User: The target is a DUF2383 domain-containing protein from Dysgonomonas.

Target sequence: MNLERQAETLNDLILINNDRMQGYQKAIDELQPEDAELRSVFQERVNQSSQFRNELVPEVSRTGEVVAEGTMVSGKIYRAWMEVKAFFSGNNRRAILESCELGEDAALRAYEEALNCENLTQEQRLKVIRHRAEIQISRDHIRSMRDALG

Starting minibinder: EEPPFIEEIREAIERLRERKRPRAAEIAESFLDEIESELRKEVPGMSRRGRRYRRRFLRELLRELLDLVRKFA

Predicted starting complex, target first:
Amino acid sequence: MNLERQAETLNDLILINNDRMQGYQKAIDELQPEDAELRSVFQERVNQSSQFRNELVPEVSRTGEVVAEGTMVSGKIYRAWMEVKAFFSGNNRRAILESCELGEDAALRAYEEALNCENLTQEQRLKVIRHRAEIQISRDHIRSMRDALG
Amino acid sequence: EEPPFIEEIREAIERLRERKRPRAAEIAESFLDEIESELRKEVPGMSRRGRRYRRRFLRELLRELLDLVRKFA
């Protein structure tokens, strides 16, 4: 097992969770008063990624490598995208939910790629599989909420 | 190297201006500029998989922008 490649794979997922936390935080920031009930849903997703990160950080630390900081994509891109989508679609709530769904799909793809490499211990793989399953449930819930708008 | 979406988006933005929709054109162009700036950033220390994720995500946003601008026009 190459510890450098193992840490690299785990750090990619740490950055993905940082992106996910930031994306949902920006979604909270963009909510209008009439959409305030979504705040707790989005906060749960921020908390979920924080918990995933808490499980991944010790695994990187055990390799002796440095834990990655920051995000894969600049946070201003997430905010700007939500605003653009709201302008062109004319529906802020739908635009926010669609942007969250796009982010969920991207995170799922990153998790699938991490599981396709052979850099993780079996114990680490089980954590990553569970994270992916939980993100899938979250993504399906976000899509259901978007679909409920008609 | 530059994806064809960027050229198509610029053409769609120009059509917005021709149809007297300057605010929409400004918003779309400003976002396109943000994406191009993000694509040009150096990300030292990021893994090959991380760089692929980043490019794929930004390209997905470009595809979405093109669709939005075309439907609006």

All structures and binding outcomes here are computational estimates, and none has been measured.

The first round changes the binder by A24V/I27M. What happens?

Reply: It is predicted to bind worse, so the starting design remains the reference. V24 touches target F87 and F88 as alanine does, and M27 adds target V84 to its F87 contact. However, binder R23 loses F87 and L65 loses target W81. Extra bulk may crowd the phenylalanines, though either substitution could be responsible.

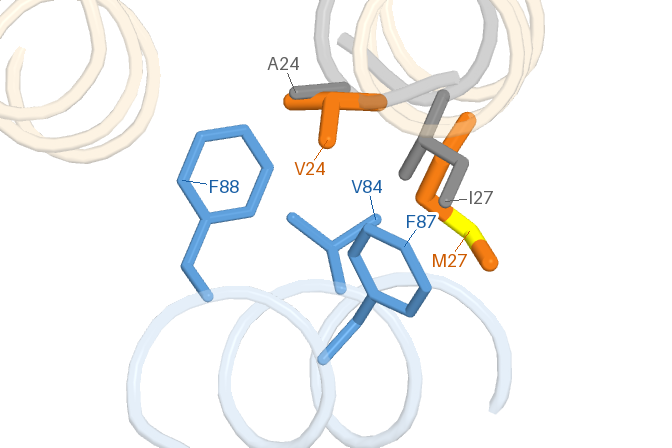
I27M and A24V near target V84, F87 and F88, with old side chains gray, new ones orange and target residues blue. Here and below, any dashes link polar atoms that lie close in one sampled model; some don't hold up in repeat predictions, and the text doesn't count them.

User: What about I27V/L68M?

Reply: Predicted binding is about the same, and neither is kept. V27 retains target F87 and picks up V84, while M68 meets target W81, K85 and F88 just as leucine does. Both preserve the hydrophobic character of this patch.

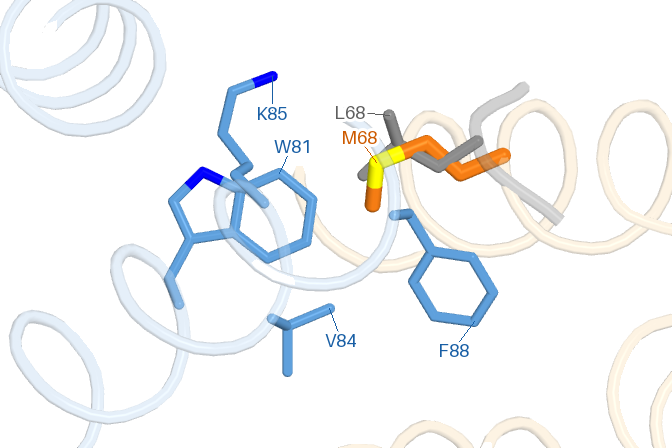
L68M beside target W81, V84, K85 and F88.

User: And K41T/L65D?

Reply: The predicted effect is neutral, leaving the reference unchanged. T41 removes a positive charge near target K76 but makes no steady contact. D65 only grazes target W81 and V84, where leucine rests against W81. Either both positions matter little or their effects cancel.

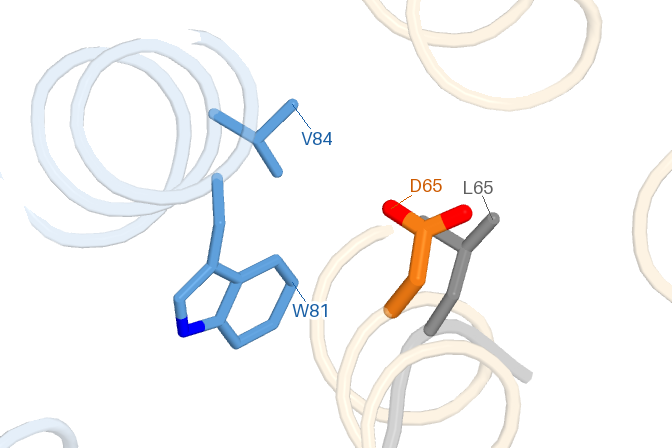
L65D near target W81 and V84.

User: How does F31Y/S47R fare?

Reply: It gives a predicted loss and is dropped. Y31 keeps target A80, W81 and V84, but brings a hydroxyl into nonpolar surroundings. R47 trades serine's hydrogen bond to target D12 for a salt bridge with target E4, and binder I35 loses target I77. Either substitution could carry the cost.

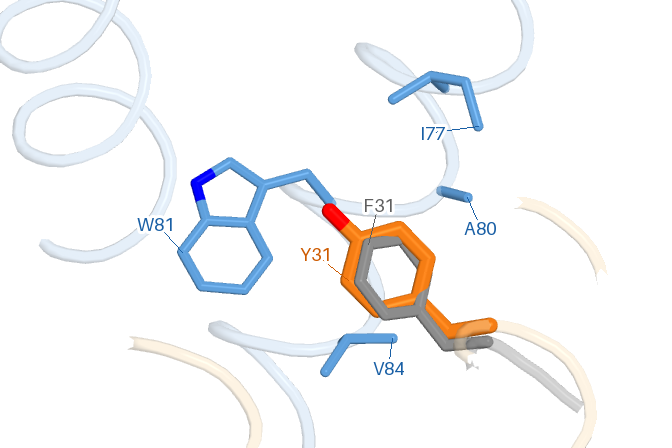
F31Y among target I77, A80, W81 and V84.

User: What does R52K/E60D do?

Reply: Little changes in predicted binding, so the reference stands. K52 loses arginine's salt bridge to target E113, while D60 exchanges contact with target L102 for a salt bridge to target R109. One charge pair may simply compensate for the other.

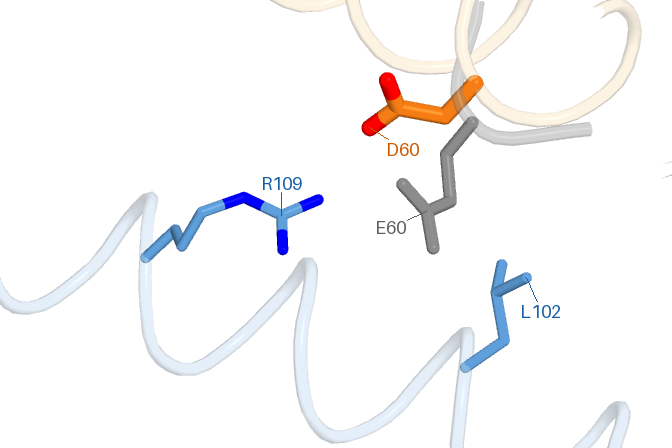
E60D with target L102 and R109.

User: Next is M46W/L61Y.

Reply: The predicted effect is strongly negative, and the pair is discarded. W46 extends beyond target M72 to L15 and T71, and Y61 adds target I77 to W81 and L102. Meanwhile, binder F57 loses L102 and E38 rests less closely against target S74. The rings touch more of the target but may disturb their neighbors' fit.

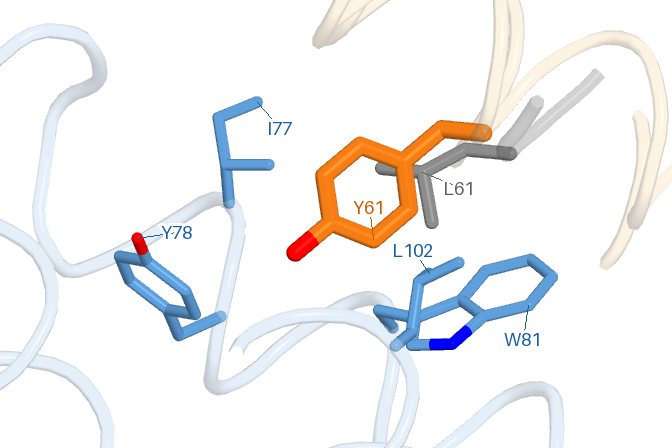
L61Y among target I77, Y78, W81 and L102.

User: What comes of Y53W/E64R?

Reply: This design is predicted to bind better and becomes the reference. W53 keeps tyrosine's contacts with target I16, M72, A106 and A110, and adds a hydrogen bond to the A106 backbone. An indole plausibly suits this site because it pairs a broad nonpolar face with an NH donor. R64 gives up the salt bridge to target K85, but its long chain lies against target W81 and L102. The credit cannot be divided between them.

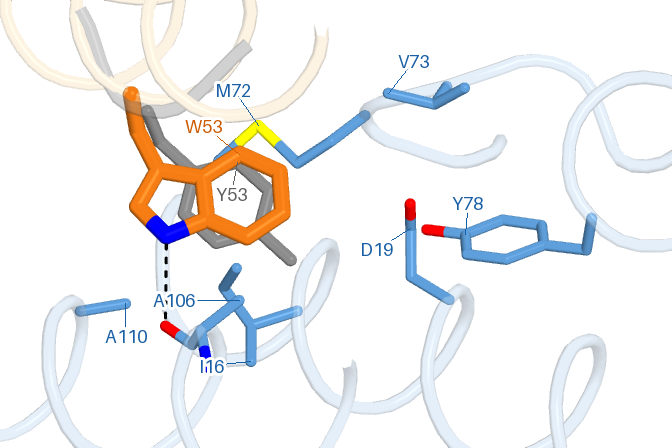
Y53W amid target I16, D19, M72, V73, Y78, A106 and A110.

User: On that reference, what about V69I/K71A?

Reply: There is no clear predicted change, and the pair is not adopted. I69 touches target F88 as valine does, and neither lysine nor alanine at binder position 71 steadily contacts the target.

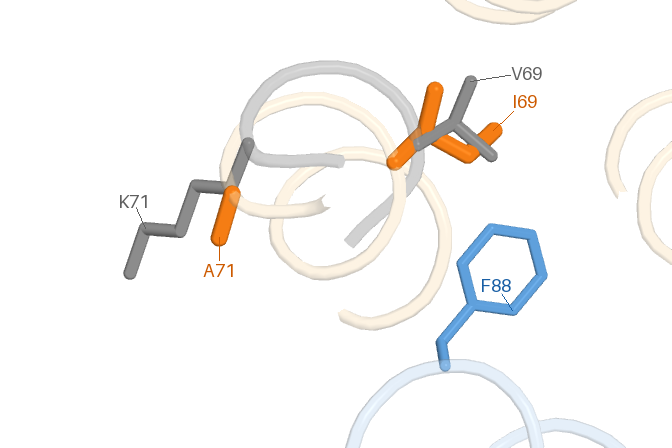
V69I and K71A, shown with target F88.

User: And E34M/V69I?

Reply: The result is a predicted gain, and both join Y53W/E64R in the reference. M34 gives up the salt bridge to target K76 but lies along K76, I77 and A80, a surface that suits a flexible hydrophobic chain. Binder E38 and K41 also gain hydrogen bonds to target S74, and binder L16 reaches target F88. I69 still touches F88, and since it shows no benefit in the previous round, methionine is the likelier cause.

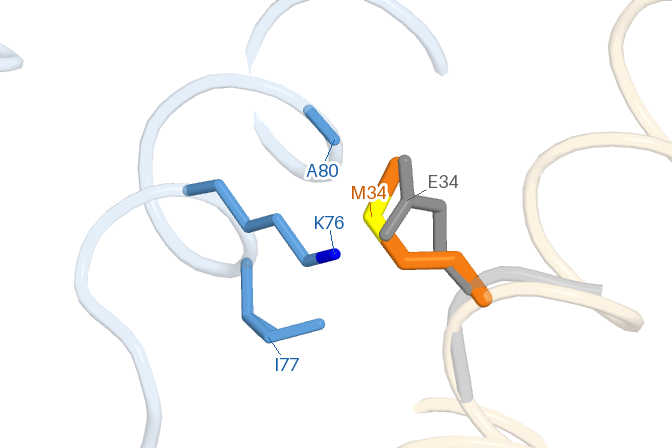
E34M beside target K76, I77 and A80.

User: How about R56Q/F57Y?

Reply: It is predicted to bind about as well as the reference, which stays. Q56 loses both the salt bridge to target E113 and the repulsion from target R109, possibly an even trade. Y57 retains target Y78 and A106 while exchanging V73 for L102.

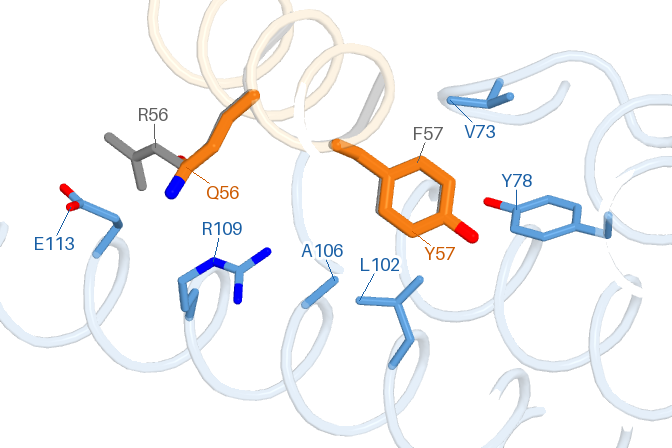
F57Y and R56Q with target V73, Y78, L102, A106, R109 and E113.

User: What is the effect of I27V/E38A?

Reply: The prediction is essentially level, so neither carries forward. V27 keeps target V84 and F87. A38 loses glutamate's hydrogen bonds to target S74 and only brushes I77, and binder K41 loses its S74 bond too. That polar network appears dispensable, unless new contacts from binder F57 and L58 offset it.

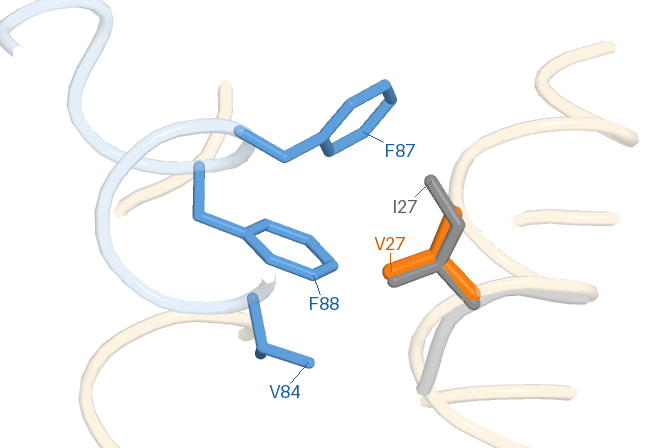
I27V near target V84, F87 and F88.

User: What happens with A24L/S47H?

Reply: The predicted effect is negative, and the reference holds. L24 meets the same target F87 and F88 as alanine, while binder F72 loses F87. H47 hydrogen-bonds to target E8 instead of D12. Each position has now been enlarged in two unfavorable pairs, hinting that small residues fit best, though neither is changed alone.

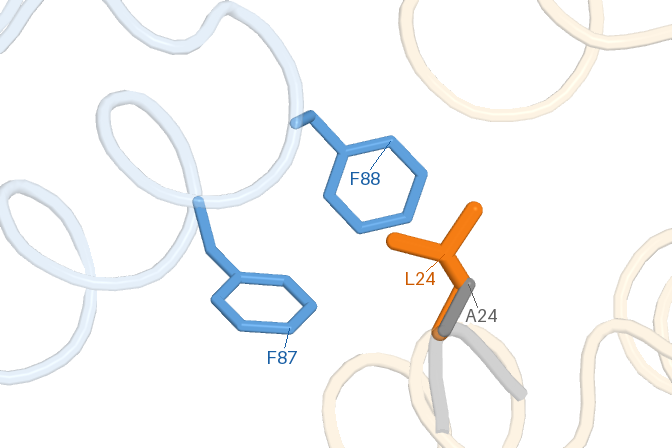
A24L against target F87 and F88.

User: And A24V/L68I?

Reply: This pair is predicted to bind worse and is set aside. V24 keeps target F87 and F88, but binder R23 again loses F87, and L16 loses F88. I68 retains only F88, giving up target W81 and K85. Leucine and methionine both reach those residues, so isoleucine's branch near the backbone may be the wrong shape, although V24 could also explain the loss.

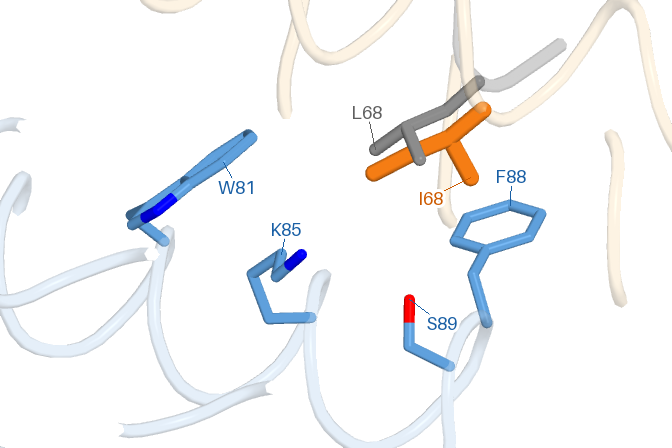
L68I with target W81, K85, F88 and S89.

User: How does E38W/L65F compare?

Reply: It brings a predicted loss, so the reference is retained. W38 lies against target V73 and I77 without the S74 hydrogen bonds, and F65 makes fuller contact with target W81 and V84 than leucine does. Because the E38A design sheds those bonds without apparent cost, added bulk at either position is the more plausible problem.

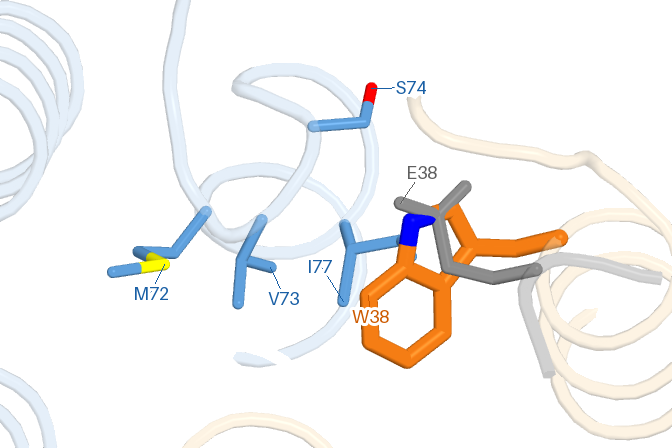
E38W near target M72, V73, S74 and I77.

User: What about M34E/G50N?

Reply: Predicted binding is worse, and the pair is not kept. The restored E34 scarcely reaches target K76, I77 and A80. N50 gains a hydrogen bond to target D12 and closer contact with M72, where glycine hardly touches either. This supports a preference for methionine at 34, though N50 may contribute to the loss.

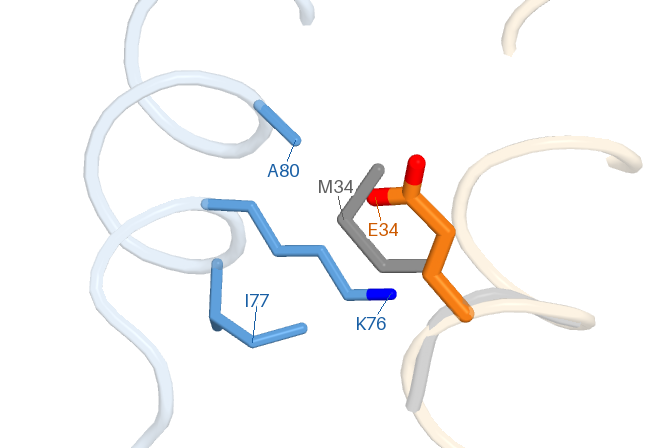
M34E beside target K76, I77 and A80.

User: And E38Y/F57W?

Reply: It is predicted to bind far worse, leaving the reference in place. Y38 retains target I77 and a hydrogen bond to S74, but loses the bond to that residue's backbone. W57 keeps target V73 and A106 and reaches L102 and G103, but leaves Y78, which both phenylalanine and tyrosine contact. Either ring may be too large for its site.

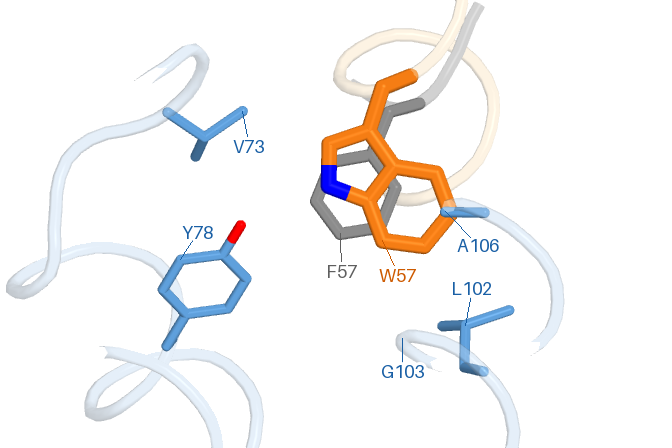
F57W among target V73, Y78, L102, G103 and A106.

User: Which design is best overall, and what does this target want?

Reply: The best carries E34M/Y53W/E64R/V69I. It is predicted to bind better than the starting design, with a confidently modelled interface.

Final sequence: EEPPFIEEIREAIERLRERKRPRAAEIAESFLDMIESELRKEVPGMSRRGRRWRRRFLRELLRRLLDLIRKFA

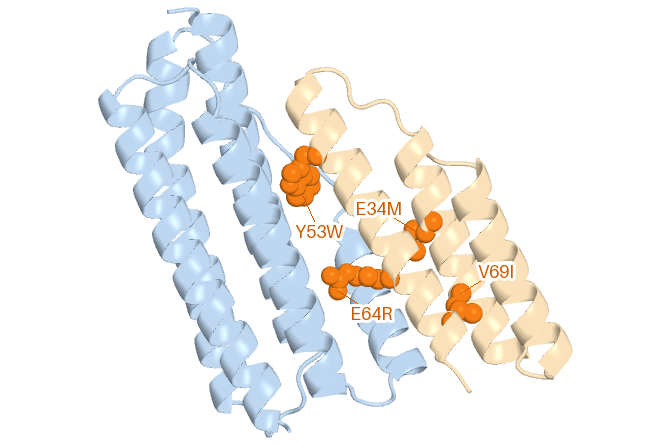
The final complex, with the target pale blue, the binder pale orange and side chains that differ from the start as orange spheres.

The predictions favor close hydrophobic contact from the binder's second and third helices. On the second, they favor a small A24 against target F87 and F88, isoleucine or valine at 27, F31 over target A80, W81 and V84, and methionine at 34 along target K76 and I77.

On the third, they favor W53 near target I16, M72 and A106, together with R64 against target W81 and L102. Position 57 accepts phenylalanine or tyrosine by target Y78, L61 sits against W81, and 68 accepts leucine or methionine spanning W81 to F88. In the connecting loop, M46 meets target M72 and a small S47 hydrogen-bonds to target D12.

Polar contacts at binder positions 38, 41, 52 and 56 appear replaceable. The predictions mainly warn against added bulk at 24 and 47, aromatics at 38, and the M46W/L61Y pair, with weaker evidence against Y31, W57, F65 and I68. Every round pairs two substitutions, so these individual preferences remain inferences.